A phenylalanine on the first helix of the target, a LuxR C-terminal-related transcriptional regulator from an unclassified Streptomyces, offers its ring to a row of aliphatic side chains on a 71-residue minibinder. All structures and binding effects described here are computed, not measured.

Target sequence: MSLRRRFTDLCEGRADRFTEQVSGRDGSGRTFCADLTATAVVGPDGTAGLVILLSRAGDGAGAERRGEQMLSELDARVLEGVASGASTVQLASRLYMSRQGVEYRVGRLLRRFDAPNRPALVARAHGLGMFSLGQWPPRVLPDFVE

Starting binder: QDDFKALLDEFNKNGFPYILATLDGDNTIKVTIVAGNKVYEAEIRPSDDPKEALIDVILEILSQFIDYDDQ

Structure prediction before any mutation:
Amino acid sequence: MSLRRRFTDLCEGRADRFTEQVSGRDGSGRTFCADLTATAVVGPDGTAGLVILLSRAGDGAGAERRGEQMLSELDARVLEGVASGASTVQLASRLYMSRQGVEYRVGRLLRRFDAPNRPALVARAHGLGMFSLGQWPPRVLPDFVE
Amino acid sequence: QDDFKALLDEFNKNGFPYILATLDGDNTIKVTIVAGNKVYEAEIRPSDDPKEALIDVILEILSQFIDYDDQ
Repeated sequence: MSLRRRFTDLCEGRADRFTEQVSGRDGSGRTFCADLTATAVVGPDGTAGLVILLSRAGDGAGAERRGEQMLSELDARVLEGVASGASTVQLASRLYMSRQGVEYRVGRLLRRFDAPNRPALVARAHGLGMFSLGQWPPRVLPDFVE
Repeated sequence: QDDFKALLDEFNKNGFPYILATLDGDNTIKVTIVAGNKVYEAEIRPSDDPKEALIDVILEILSQFIDYDDQ
């Protein structure tokens, strides 16, 4: 089945997500094999976007790292907010925190996940399997919350 | 397009590309692509079907990383 048809199904609401094994070439010209996971972002009028994640074959063993990624309740909610695109101001209001407190926790999450920025933090959390699939806003699975 | 070469390098070194593409209420497509420590952001205003434009953008981006044979 073509990728275009699969993406069309997501946009038309016929599917919530799909995973497909793909191959390609990296920047050095080496061939790689990866799992492509695409998830529909659902808005009030149906599908409002897509999230696509590529994970290398064999790197999908996020379960092995679950114990290392135990988050406090508040850090989990901060991570969920970052994953949904919330600003620092929105998170501070939503979580009853100062803006400085939000920035502090985001910074700790960035360091903990070895992520240089918020989008990279979200991508690494997806790669570790920390979020429920096919759900918006994203939710950190209870297995990763202290 | 030139930014995509850097994305391929980051994919090999630092993990998994993450593509978020959304359609807002005024039919603007917002794209964020993350690979390692590189982020590409774009805003596209399609003249035609916004959902097909969304899919076209995603497939164009993916063509930089993967081989696929069904257009």

That phenylalanine, target F7, meets I55, I58, L59 and L62 on the binder's second helix. Alongside, the binder's first strand pairs with the target backbone at A48, L50, I52 and L54, while its C-terminal tail reaches target S2, L3, V22 and S23. This design is the current lead at the outset.

## Trial 1: F16M

F16M in the binder is expected to leave affinity for the target intact. On the first strand, phenylalanine lies against target L54, S55 and R56, whereas the flexible methionine reaches only S55. Binder F65 also loses a backbone hydrogen bond to target R25. The ring's broader coverage appears dispensable, and the mutation is not kept.

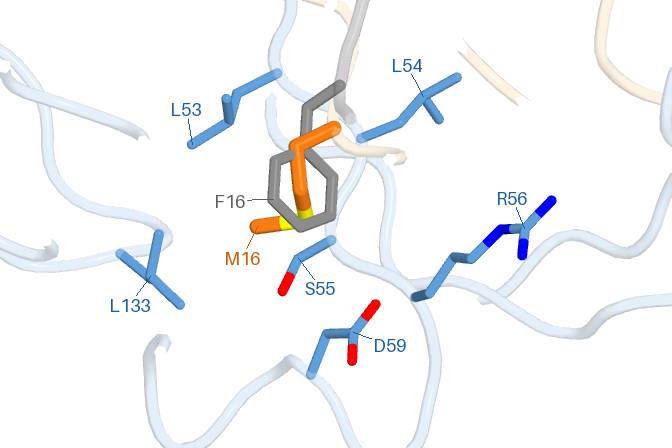
F16M, with the old side chain in gray, the new in orange, and target residues including L54, S55 and R56 in blue. Here and below, any dashes link polar atoms that lie close in one sampled model; the text counts only contacts that most of the models share.

## Trial 2: D70T

The D70T variant is predicted to bind no differently from the current lead. Aspartate in the tail touches target S2, while threonine finds no steady partner. Elsewhere, binder Y18 gains a hydrogen bond to target R124, and binder I19 and I66 lose some hydrophobic contact. The S2 contact seems to matter little, and D70 stays.

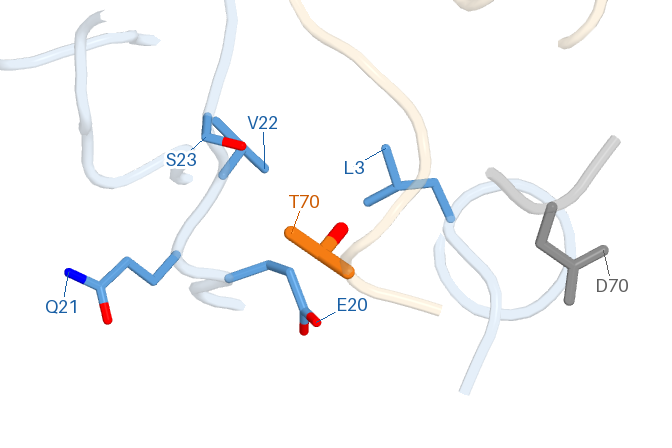
D70T near target L3, V22 and S23, with the old binder superimposed on the new pose.

## Trial 3: I66V

After I66V, the computed affinity is about the same. This tail isoleucine spans a nonpolar patch formed by target V22, F32 and L54. Valine, one carbon shorter, retains only V22, while binder L20 picks up target V51. The patch apparently tolerates less complete filling, but the current lead keeps I66.

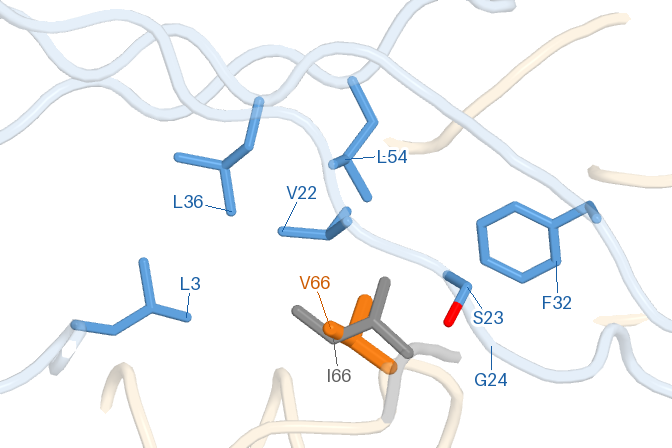
I66V among target V22, F32 and L54.

## Trial 4: F16L

F16L is expected to have little effect on affinity. Leucine reaches target L54, S55 and R56 just as phenylalanine does, which again suggests that this strand position has no particular need for an aromatic ring. The starting design remains the current lead.

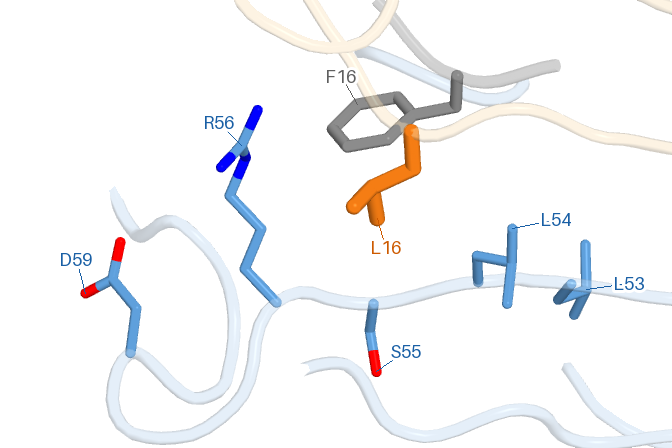
F16L beside target L54, S55 and R56.

## Trial 5: Y18T

The Y18T variant is predicted to be a stronger binder than the current lead. Tyrosine extends from the first strand to target V51, A123 and H126, whereas threonine touches only A123. Around it, binder L20 gains target A123 and binder F16 gains target F32 and A34, although target L54 loses its backbone hydrogen bond with binder P17 and its contact with binder I66.

Threonine is small, beta-branched and well suited to strands, so it may let its neighbours settle against the target. Y18T is carried forward.

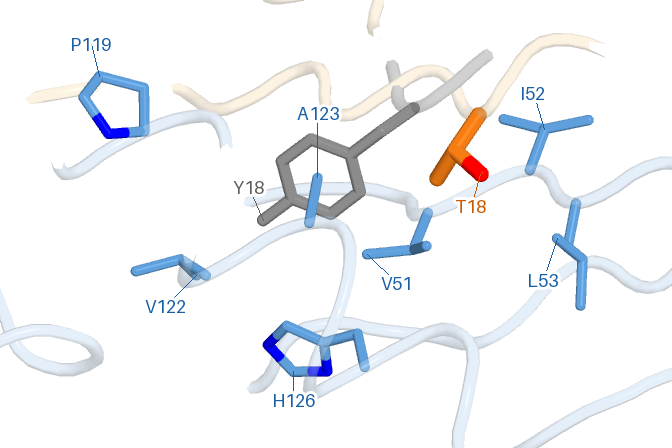
Y18T facing target V51, A123 and H126.

## Trial 6: D67E

After D67E, the modelled affinity is essentially unchanged. This tail residue holds target S23 through a hydrogen bond between backbones, which glutamate preserves while giving up the packing against that serine. Such a bond should be fairly indifferent to side-chain length. D67 is retained.

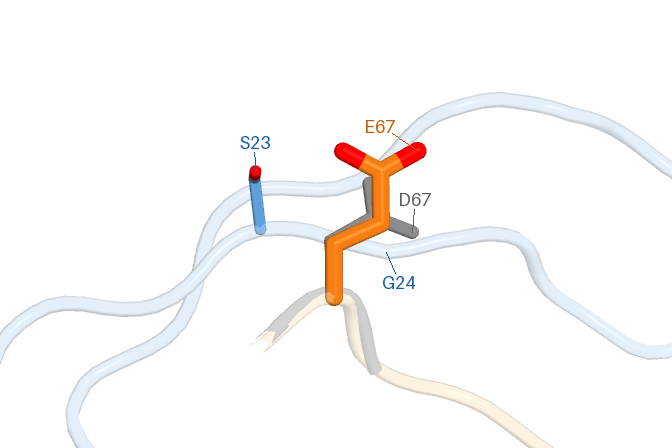
D67E next to target S23 and G24.

## Trial 7: P17L

P17L in the binder is expected to raise affinity for the target. In the current lead, proline only grazes target I52, L53 and L54. Leucine rests against L54 and forms a backbone hydrogen bond with it. On the binder's first helix, F11 gains target L54 and R56, and N12 gains a hydrogen bond to R56, while binder F16 withdraws from target F32, A34 and L54.

Proline lacks an amide hydrogen and restricts the backbone, so replacing it plausibly allows a more regular strand. The current lead becomes Y18T+P17L.

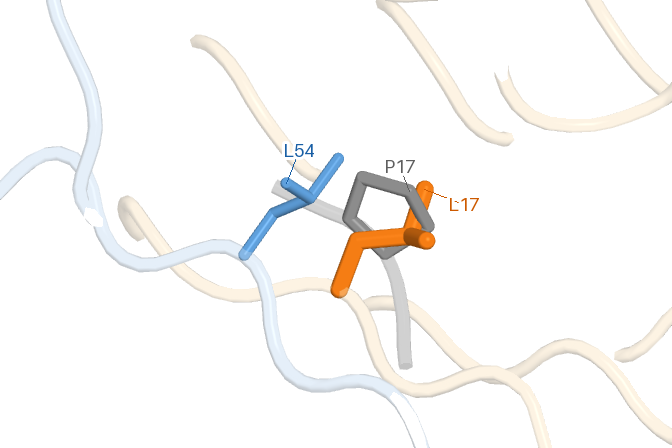
P17L against target L54.

## Trial 8: T22L

The T22L variant is computed to bind about as well as the current lead. Near the end of the first strand, threonine merely brushes target A48 and G49, while the longer leucine reaches target V41. This added hydrophobic contact may be too peripheral to count, and it is not adopted.

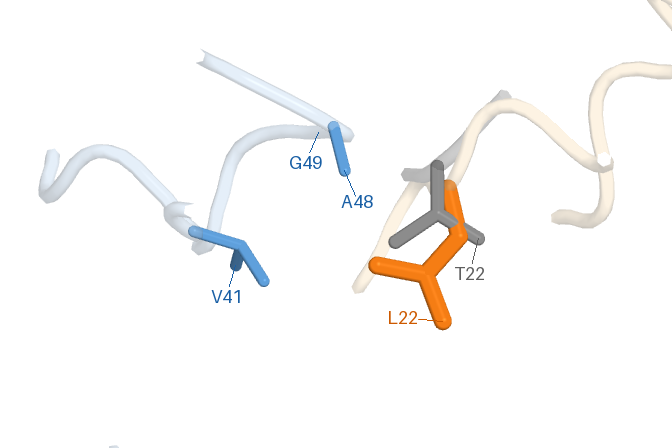
T22L near target V41, A48 and G49.

## Trial 9: E52Q

After E52Q, the predicted affinity is much the same. Glutamate on the second helix forms a salt bridge with target R4, which the neutral glutamine scarcely touches. Binder D56 also pairs with that arginine in the starting model, so the bridge from E52 may be redundant. E52 remains.

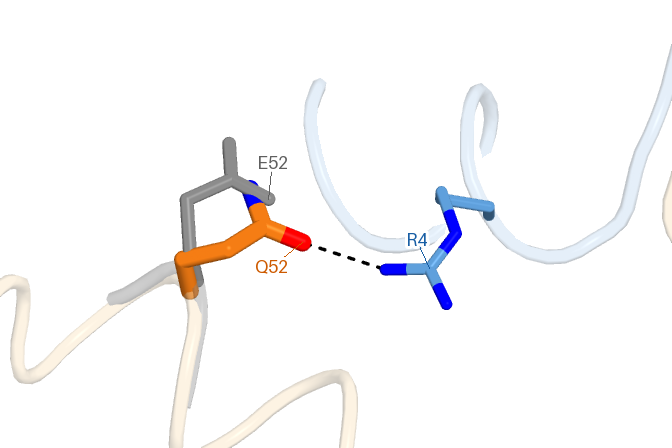
E52Q opposite target R4.

## Trial 10: N12D

N12D is expected to leave affinity where it is. Asparagine on the first helix touches target D26 and hydrogen-bonds to target R56. Aspartate keeps the D26 contact, makes a salt bridge with R56 and bonds to the backbone of target G27. The cost of desolvating a charge and placing it beside another aspartate may offset these gains. N12 stays.

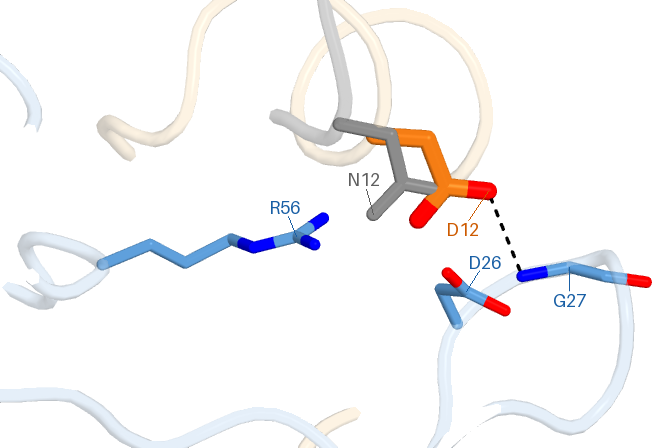
N12D among target D26, G27 and R56.

## Trial 11: F16T

The F16T variant is predicted to bind more strongly than the current lead. By this stage phenylalanine touches only target S55, and threonine does likewise, so the contacts do not explain the gain. One possibility is that a small, polar, strand-favoring residue suits the position better than a large, underused hydrophobic one. That fits the neutral results for methionine and leucine, though both come from an earlier background. The current lead is now Y18T+P17L+F16T.

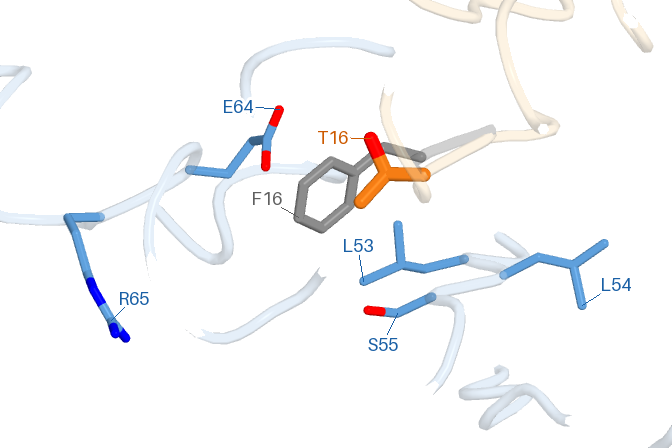
F16T beside target L53, L54 and S55.

## Trial 12: I19M

After I19M, the computed affinity holds roughly steady. In the middle of the first strand, both residues lie against target I52 and pair with its backbone. Binder V34 gains target A123, while binder L54 loses target G49 and binder L62 loses target L54. Either nonpolar side chain seems adequate, and I19 is kept.

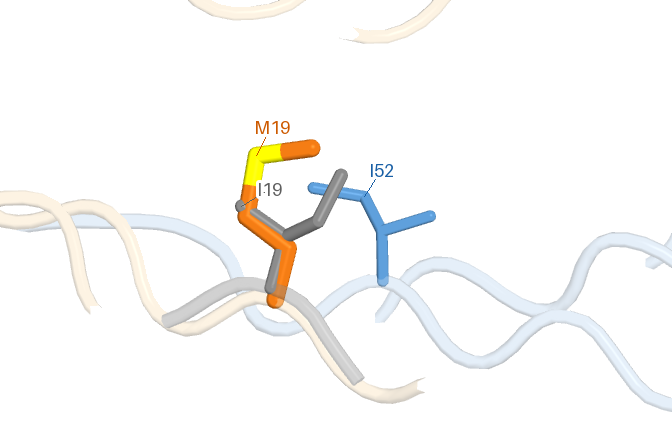
I19M against target I52.

## Trial 13: N12R

N12R in the binder is expected to preserve affinity. Arginine keeps the contact with target D26 and the bond from its own backbone to target R56, but loses the side-chain hydrogen bond to R56. With neutral, acidic and basic residues faring alike, this helix position appears permissive. The current lead is unchanged.

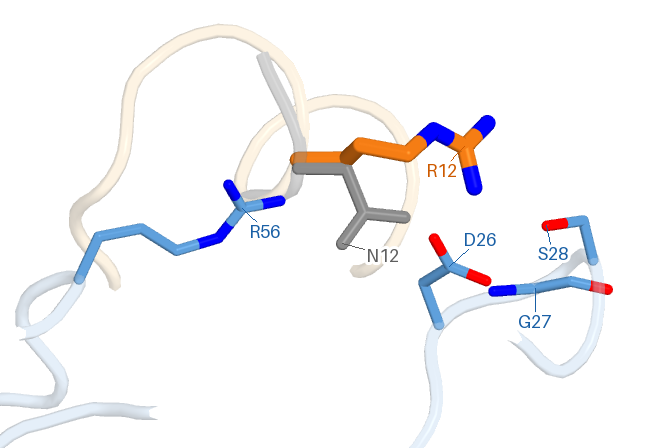
N12R near target D26, G27, S28 and R56.

## Trial 14: D70W

The D70W variant is modelled as comparable to the current lead in binding. Aspartate now only skims target S2 and R4, whereas tryptophan leans on target L3, and binder D67 gains a salt bridge to target R25. Contacts so near the chain end may be too mobile to add much, as the threonine result also suggests. D70 remains.

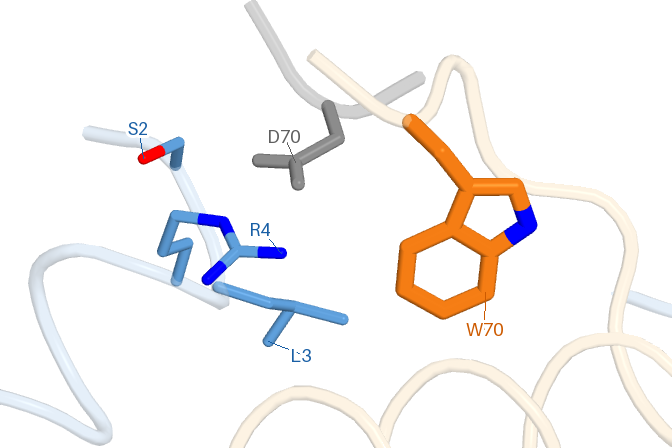
D70W beside target S2, L3 and R4.

## Trial 15: L17P

After L17P, the predicted affinity is lower. The restored proline keeps both the contact and the backbone hydrogen bond with target L54, but binder N12 loses its side-chain hydrogen bond to target R56. Since N12R gives up that bond without penalty, the contacts alone do not account for the drop. Proline's poor fit to a strand is a likelier cause, consistent with the exchange in both directions. L17 is retained.

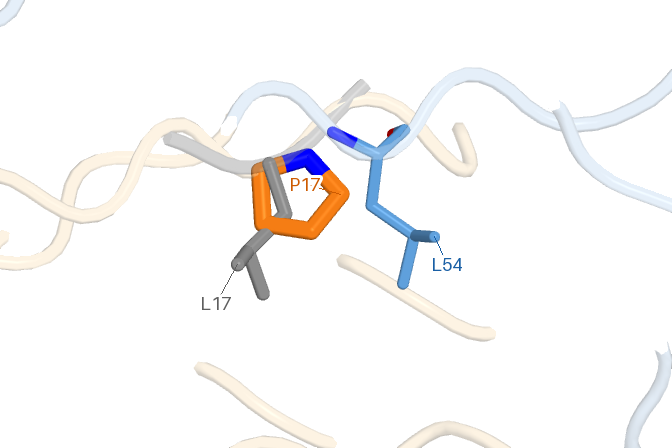
L17P against target L54.

## Trial 16: D67E

D67E, now made in a lead that also carries T16 and L17, is expected to leave affinity intact. Glutamate maintains the backbone bond to target S23 and this time reaches target R25, lying against it and forming a salt bridge. Competition from water may make that ion pair worth little. The mutation is not carried forward.

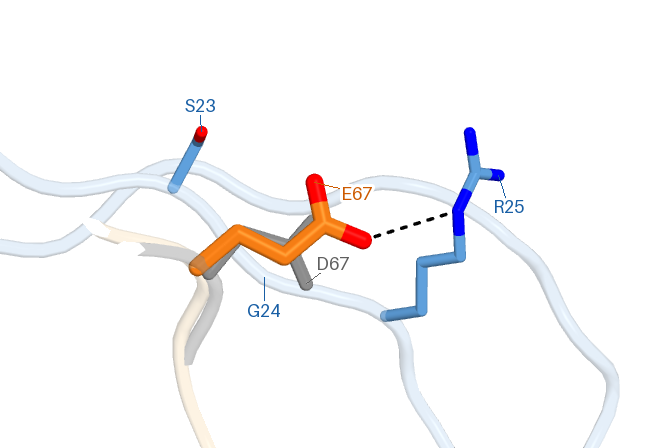
D67E near target S23, G24 and R25.

## The final design

The best design is F16T+P17L+Y18T. It is predicted to bind far more strongly than the starting binder, and its interface is modelled with confidence.

Final binder: QDDFKALLDEFNKNGTLTILATLDGDNTIKVTIVAGNKVYEAEIRPSDDPKEALIDVILEILSQFIDYDDQ

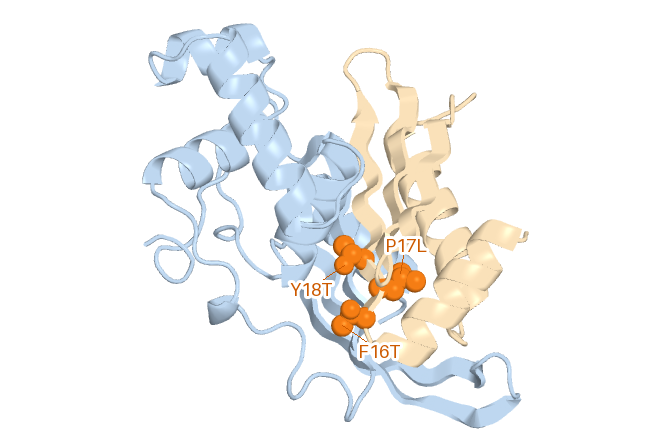
The whole final complex, with the target in pale blue, the binder in pale orange and the side chains changed by F16T+P17L+Y18T as orange spheres.

## What the target asks of a binder

The predictions favor a regular strand paired with the target's own, with binder L17, I19, A21 and L23 bonding to the backbone of target L54, I52, L50 and A48. Every gain arises near the start of this strand: threonine in place of an aromatic residue at positions 16 and 18, and leucine in place of proline at 17. Position 19 accepts isoleucine or methionine.

The favored model also keeps aliphatic binder residues at 55, 58, 59 and 62 around target F7, an aspartate at 56 opposite target R4, and binder F11 and I66 against target F32 and L54. Binder L20, T32, V34 and V39 cover the target surface from P116 to R124. Of these, only position 66 is varied, and it tolerates valine, so the roles of the others are inferred from structure alone.

Extra salt bridges from binder positions 12 and 67, or larger hydrophobic side chains at 22 and 70, bring no predicted benefit. What the predictions advise against is proline at 17 and bulky aromatic rings on either side of it.